A binder that meets a helical surface carrying both hydrocarbon and charge has a chemical problem to solve: nonpolar groups gain from burial, while polar groups must be repaid for the water they give up. The target here, a carrier domain-containing protein, presents such a surface, and the binder is a nanobody. All structures and binding effects described are computed estimates, and experiments would be needed to confirm them.

Target sequence: MTSTDLAAEIHEYIVATFLDGEDGEDLTHDYDLIASGVIDSLGLVRMVSHIGRLYELPVDDLDFGPDDFRSIAAITAFIGANSRALAA

Starting nanobody sequence: QVQLVESGGGLVQAGGSLRLSCVVSGSVSGNEIIGWYRQAPGKQRELVAAILGKSALAYVDSVKGRFTISKDNAKKTVYLQMNSLKPEDTADYFCNLEYFLGPDGDVWGQGTQVTVSS

Modelled complex:
């Protein structure tokens, strides 16, 4: 899976989950999802659970913070660096 | 199968502290969200705090700065440290484990009562 394909999957998830399927075209990969209020603290916890299961992230072993999930670009990079499912 | 057992509730004076424990038994992957919810008489059950892994934490605004959720993987236990308790914190407190499989996959404990007297 390419980083472009992964970013598209994350974009679709964000739009469906936090934007009710609306206004996804305005959501750039650098858009600050936390400062904008798109993702609150519970939403972040649930998103990490989702991506952790889907991409096999060892979330109990990982040290991460809000900056790792601040944008689609950051989330994509975090998954690429830590996913056991995508590792080659 | 997974079971949750809460403990640590009781009667405490306003301004006091309690620590709730939620012992998780059974087979879990470690990617589950564990949360504390509470329900006061005549109210709906509400989220208090949630934890995933060691780094993903959430709190309801009314407890921020006063309550701390944490986990000890070796003991399979999630804690809720409740400081600066107020009478409005009086409720039944429930531990919850949230599965990816949707609402029917959630596991609830039996609850532990916290009563804060003035």
């Amino acid at each position: 899976m390419t980083s472009t394909d992964l970013a598209a999957e994350i974009h679709e998830y964000i739009v469906a989950t936090f934007l009710d399927g609306e206004d996804g075209e305005d959501l750039t990969h650098d858009y600050d999802l936390i400062a904008s209020g798109v993702i609150d603290s519970l939403g972040l916890v649930r998103m990490v659970s989702h991506i952790g299961r889907l991409y096999e992230l060892p979330v109990d072993d990982l040290d991460f913070g809000p900056d790792d999930f601040r944008s689609i670009a950051a989330i994509t990079a975090f998954i690429g660096a830590n996913s056991r499912a995508l590792a080659a | 199968q997974v079971q949750l057992v809460e403990s640590g509730g009781g009667l405490v004076q306003a301004g006091g502290s309690l620590r709730l424990s939620c012992v998780v038994s059974g087979s879990v992957s470690g990617n589950e969200i564990i949360g504390w919810y509470r329900q006061a008489p005549g109210k709906q059950r509400e989220l208090v705090a949630a934890i995933l892994g060691k780094s993903a934490l959430a709190y309801v605004d009314s407890v921020k700065g006063r309550f701390t959720i944490s986990k000890d993987n070796a003991k399979k236990t999630v804690y809720l440290q409740m400081n600066s308790l107020k009478p409005e914190d009086t409720a039944d407190y429930f531990c919850n484990l949230e599965y990816f499989l949707g609402p029917d996959g959630d596991v609830w404990g039996q609850g532990t009562q916290v009563t804060v007297s003035s």

Residues are numbered sequentially along each chain, without an antibody numbering scheme. Each step mutates the nanobody and compares the result with the incumbent, the best design so far.

The first step is A56L, in CDR2, and the modelled interface improves. The binder's Ala56 touches only Val45 and Phe64 of the target; leucine keeps both and reaches Leu44, Val48 and Pro66 as well. The binder's Leu52 also gains target Val45, although its Ser55 and Phe100 each lose a contact. A larger hydrocarbon side chain probably fills a nonpolar hollow that a methyl group leaves partly empty. This variant becomes the incumbent.

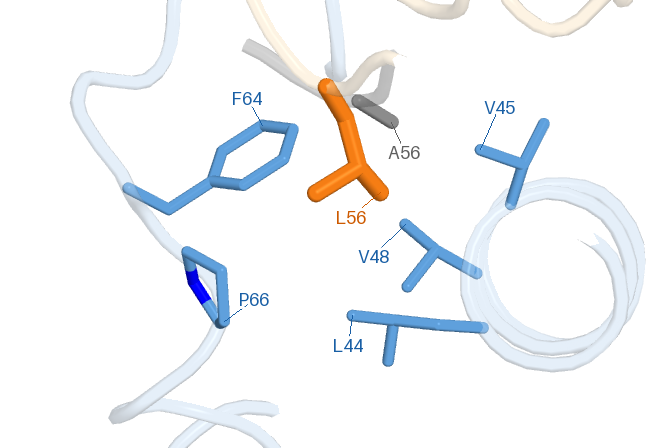
A56L beside target Leu44, Val45, Val48, Phe64 and Pro66, with the old side chain gray, the new one orange and target residues blue. Each close-up shows one of several predicted models, with close polar atoms joined by dashes; the text counts only contacts that most of the models share.

With N31T, in CDR1, the nanobody is predicted to bind more tightly. Threonine preserves the backbone hydrogen bond with target Ser49 and the packing on Gly52. It gives up asparagine's hydrogen bond to the Gly52 backbone and now rests against target Arg53. Its compact, branched shape may fit the helix well enough to outweigh the lost bond. Thr31 is carried forward.

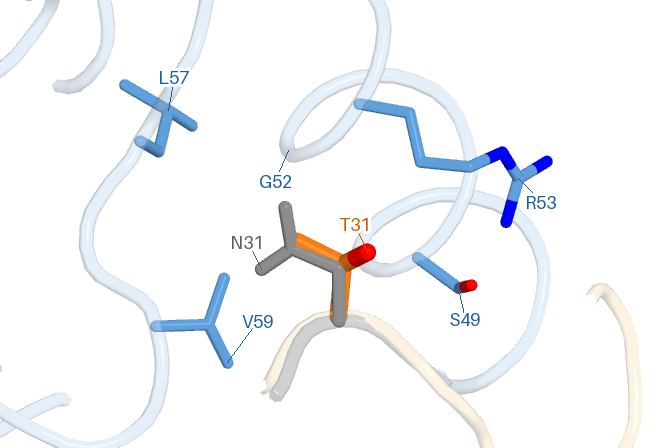
N31T near target Ser49, Gly52, Arg53 and Val59.

Combining T31Q with A58Q, in CDR2, sends computed binding sharply down. Yet Gln31 adds hydrogen bonds to the backbone of target Gly52 and Leu57, and Gln58 forms one with Ser41 in place of alanine's packing on Ser41 and Leu42. The new bonds may not repay the cost of dehydrating and immobilizing two flexible amides. Neither mutation can be blamed alone, and both are dropped.

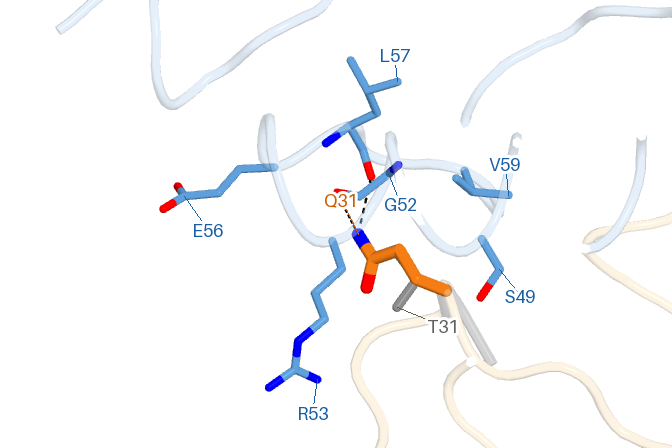
T31Q near target Ser49, Gly52, Arg53 and Leu57.

K54H, in CDR2, leaves predicted binding essentially unchanged. The lysine only grazes target Asp60, Asp61 and Leu62, and histidine only grazes Asp60. Such loose contact suggests that there is little to lose here, even beside acidic residues. Lys54 stays.

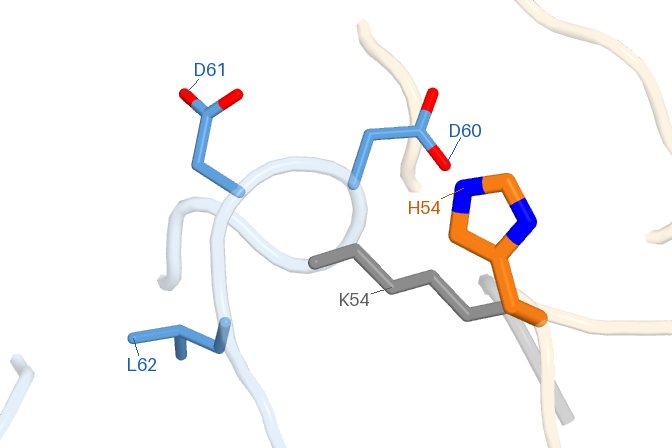
K54H near target Asp60, Asp61 and Leu62.

The next step pairs S55N with L57T, both in CDR2, and the result is expected to be a stronger binder. Asn55 loses serine's hydrogen bond to the backbone of target Phe64, while Thr57, like the leucine before it, merely brushes target Ser41 and Val45. The binder's Lys54 now lies against target Asp61. These contacts do not readily explain the gain, though a subtle resettling of the loop might. Both mutations join the incumbent.

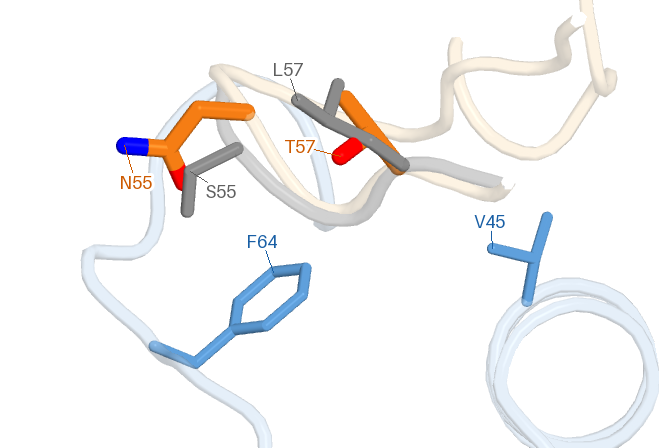
S55N and L57T near target Val45 and Phe64.

When E98W and F100E are made together in CDR3, the modelled interface deteriorates. The binder's Glu98 forms a salt bridge with target Arg46, whereas tryptophan can only lie against that arginine. Glu100 touches target Arg53 more closely than phenylalanine does, but forms no salt bridge. Losing the charge pair is a plausible cause, although the two mutations are not separated. The incumbent stands.

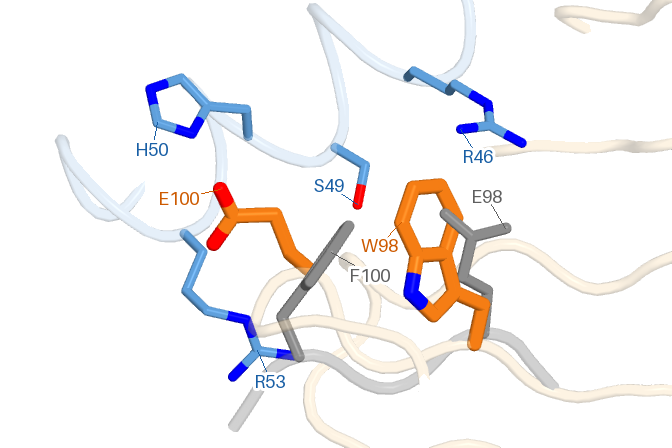
E98W and F100E near target Arg46, Ser49, His50 and Arg53.

After G30T, in CDR1, the design is predicted to bind worse. Glycine scarcely reaches target Val59 and Asp60, and threonine makes firmer contact with Asp60. Meanwhile, the binder's Leu52 loses target Val59 and its Lys54 loses Asp61. A side chain here may nudge the neighboring loop out of place, so Gly30 is retained.

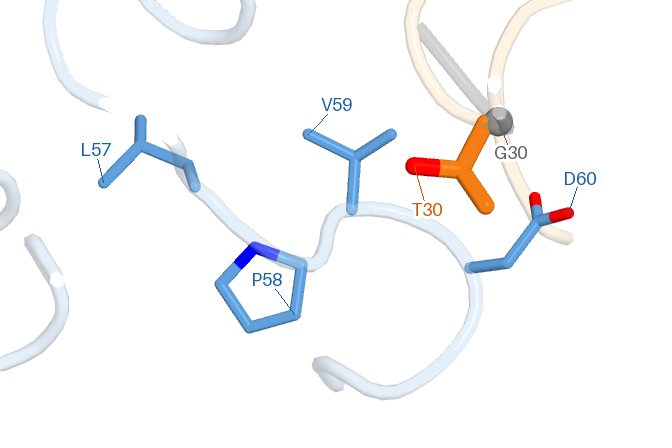
G30T near target Val59 and Asp60.

T31D with I33V, both in CDR1, makes no appreciable difference to computed binding. Asp31 keeps the backbone bond with target Ser49 and adds a salt bridge to Arg53, but loses threonine's contact with Val59. Valine, one carbon smaller than the binder's Ile33, holds target Val45 while releasing Arg46 and Ser49. An electrostatic gain may offset a packing loss, or both may be small. Neither mutation is adopted.

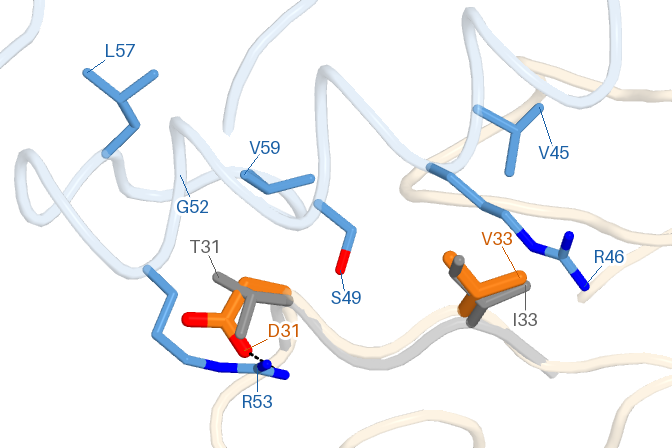
T31D and I33V near target Val45, Arg46, Ser49, Arg53 and Val59.

G53F, in CDR2, yields what is expected to be a much weaker binder. Where glycine hardly meets target Val59 and Asp60, the ring presses against Val48, Val59 and Phe64. The binder's Tyr37 gains a hydrogen bond to target Arg46, but its Thr31, Leu52 and Lys54 lose contacts with Gly52, Val59 and Asp61, respectively. The ring seems to win its place by displacing its neighbors, and the loop may also need glycine's backbone freedom. Gly53 remains.

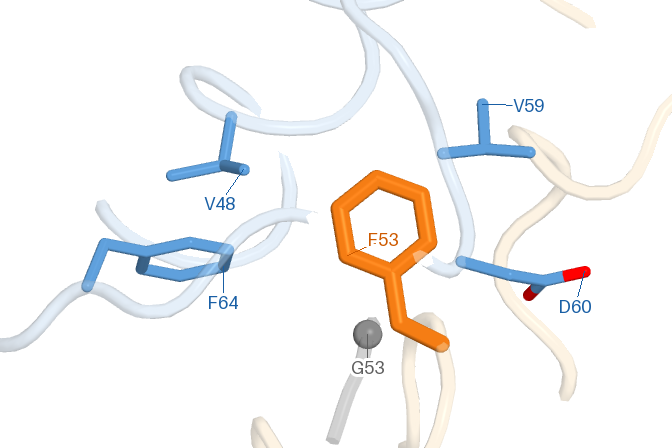
G53F near target Val48, Val59, Asp60 and Phe64.

Predicted binding holds steady with A58Y. Tyrosine touches the same target residues as alanine, Ser41 and Leu42. The position apparently has room for a large ring but offers it no new partner, and the incumbent keeps Ala58.

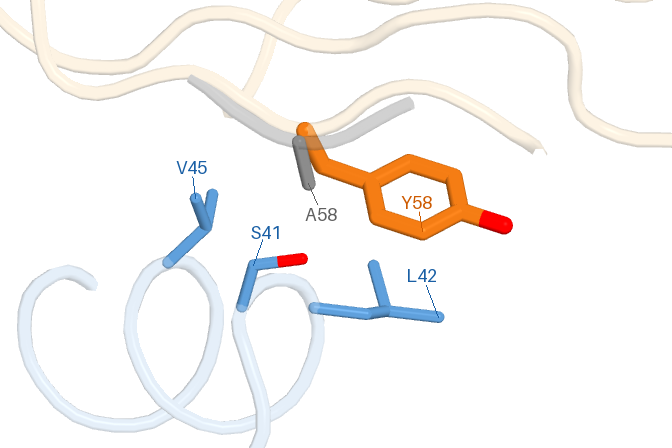
A58Y near target Ser41, Leu42 and Val45.

With L52T, in CDR2, the nanobody is predicted to bind far more weakly. The binder's Leu52 nestles among target Val45, Val48, Ser49 and Val59. The threonine variant cannot be placed reliably on the target, so its contacts are unknown. A shorter, more polar side chain presumably leaves this largely nonpolar patch unfilled, and the mutation is rejected.

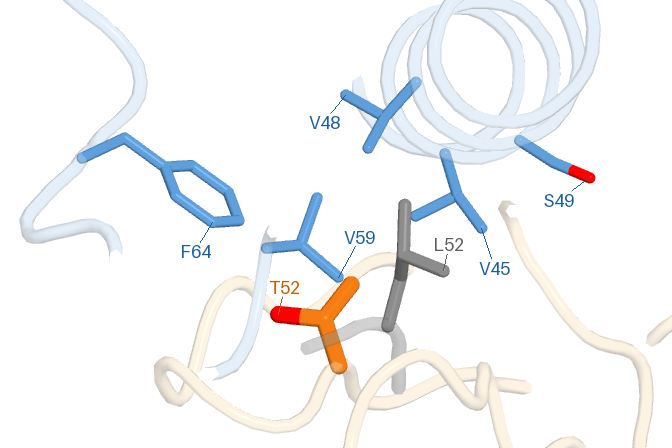
L52T near target Val45, Val48, Ser49 and Val59.

L52F also makes computed binding go down, though less steeply. Phenylalanine keeps target Val48, Ser49 and Val59, but exchanges Val45 for Phe64. The binder's Lys54 loses target Asp61, and its framework Lys71 loses a salt bridge with Asp60. Hydrophobicity alone appears insufficient, since the broad ring seems to shift the surrounding contacts. Leucine is kept.

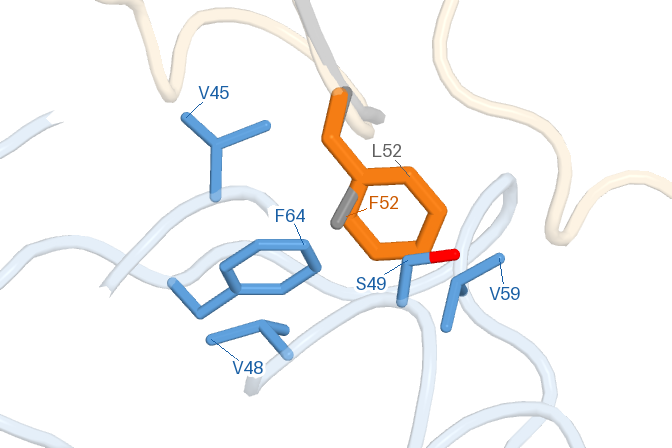
L52F near target Val45, Val48, Ser49, Val59 and Phe64.

For F100R, the modelled interface is about as good as the incumbent's. The phenylalanine only skims target Ser49 and Arg53, and arginine finds no lasting partner, while the binder's Thr31 slips off Arg53. Position 100 seems to contribute little, and the mutation is set aside.

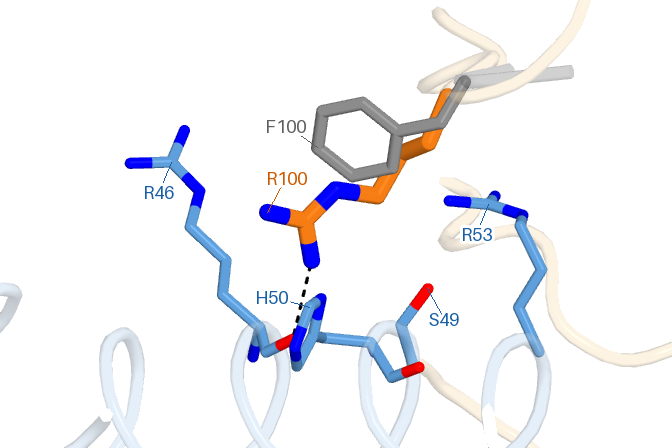
F100R near target Arg46, Ser49, His50 and Arg53.

The L52N variant is predicted to bind much worse, and no dependable arrangement of the complex emerges. Asparagine resembles leucine in outline, but would put a polar amide where leucine meets target Val45, Val48 and Val59. Those side chains offer no hydrogen bonds to replace lost water, which probably explains the result. The incumbent is unchanged.

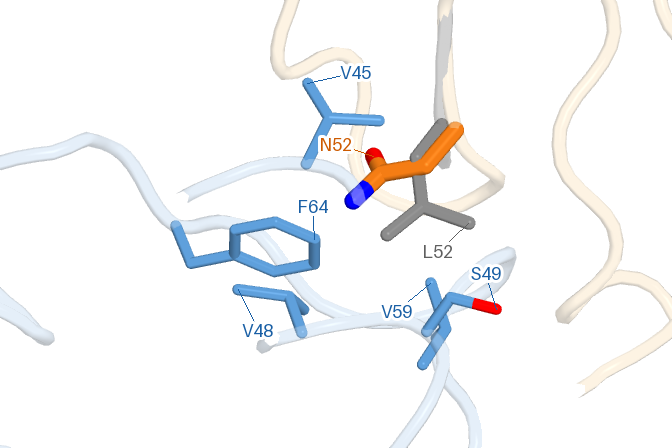
L52N, laid onto the earlier design's pose, near target Val45, Val48, Ser49 and Val59.

Pairing L52E with T57V gives a design expected to be a weaker binder. Glutamate retains leucine's contacts with target Val45, Val48, Ser49 and Val59, perhaps through its methylene groups, and Val57 stays as peripheral as threonine. A charge against nonpolar surface is the likelier cost, although the pair leaves this unproven. Both mutations are discarded.

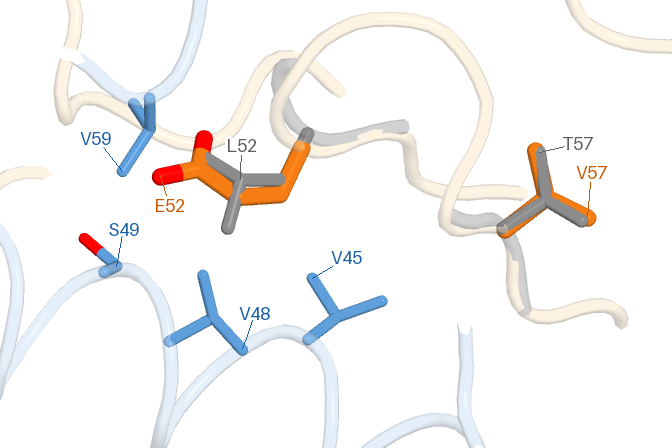
L52E and T57V near target Val45, Val48, Ser49 and Val59.

Computed binding goes down when G30F is combined with I33V. Phe30 makes only glancing contact with target Asp60, and Val33 again releases Arg46 and Ser49. The binder's Thr31 loses its bond with target Ser49 and its packing on Gly52 and Arg53. New hydrogen bonds from the binder's Tyr37 and Asn73 to target Arg46 and Asp60 evidently do not compensate. CDR1 seems to shift, through either mutation or both, and neither is kept.

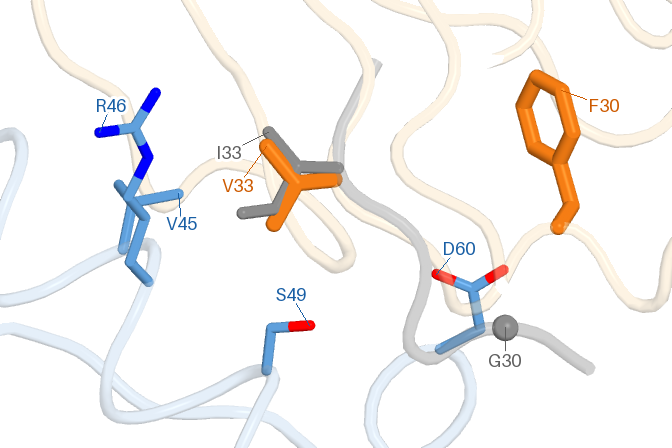
G30F and I33V near target Val45, Arg46, Ser49 and Asp60.

F100S neither raises nor lowers predicted binding to any real degree. Serine touches target Arg53, which phenylalanine only skims, while the binder's Lys54 loses Asp61. Tolerance of both serine and arginine suggests that the ring is dispensable, but Phe100 stays in the incumbent.

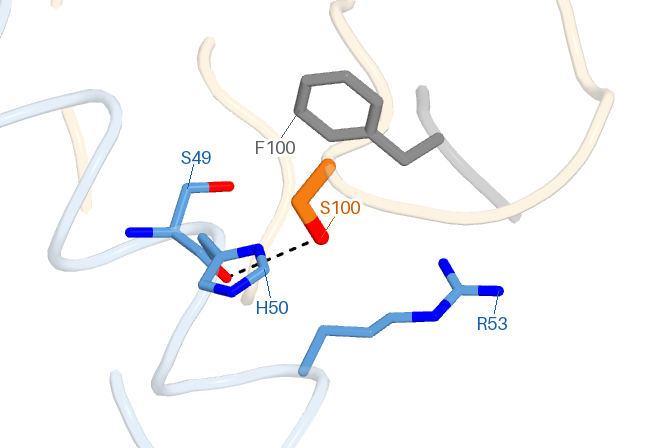
F100S near target Ser49, His50 and Arg53.

With I33L, the modelled interface deteriorates. Leucine keeps target Val45 and Arg46 but loses Ser49, even as the binder's Tyr37 bonds to Arg46 and its Ala58 reaches Val45. The two side chains are isomers, so the difference probably lies in shape: isoleucine branches nearer the backbone and may sit more snugly on the helix. Ile33 is retained.

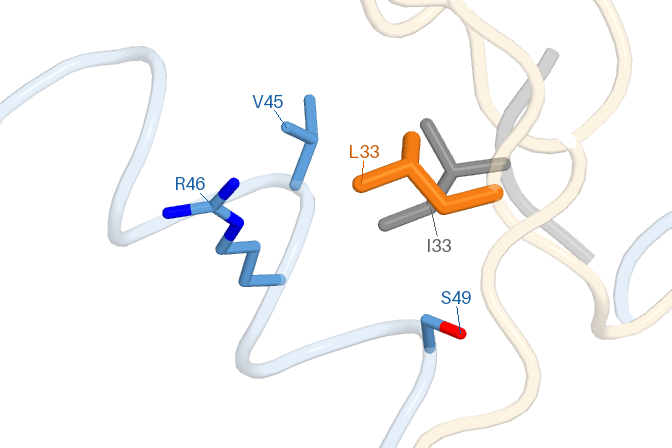
I33L near target Val45, Arg46 and Ser49.

The best design overall carries N31T, S55N, A56L and L57T. It is predicted to bind far more tightly than the starting nanobody, and its interface is modelled with confidence.

Final nanobody sequence: QVQLVESGGGLVQAGGSLRLSCVVSGSVSGTEIIGWYRQAPGKQRELVAAILGKNLTAYVDSVKGRFTISKDNAKKTVYLQMNSLKPEDTADYFCNLEYFLGPDGDVWGQGTQVTVSS

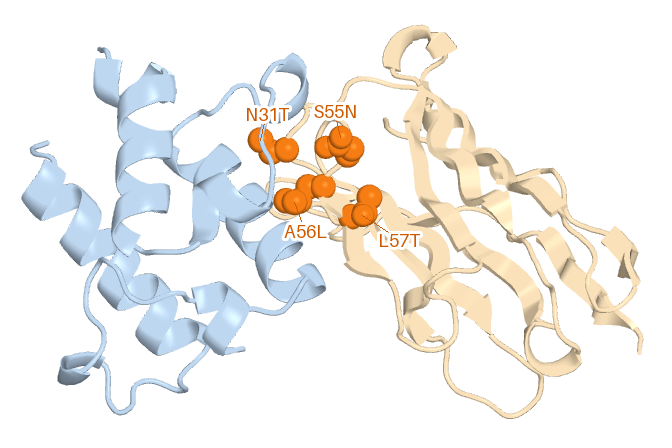
The final complex, with the target pale blue, the nanobody pale orange and side chains that differ from the start as orange spheres.

For this target, the predictions favor well-fitted aliphatic side chains on the nonpolar surface formed by its Leu44, Val45, Val48, Val59, Phe64 and Pro66. Leucine at binder positions 52 and 56 covers this patch, with Ile33 and a compact Thr31 along the adjoining helix. Charges suit the rim, where the binder's Glu98, Lys71 and Lys54 pair with target Arg46, Asp60 and Asp63, although Lys54 appears replaceable. Asn55 and Thr57 are favored as a pair, while position 100 tolerates varied side chains and position 58 accepts alanine or tyrosine. The predictions argue against polar or aromatic residues at binder position 52, against adding bulk at Gly30 or Gly53, and against trading established packing for extra hydrogen bonds.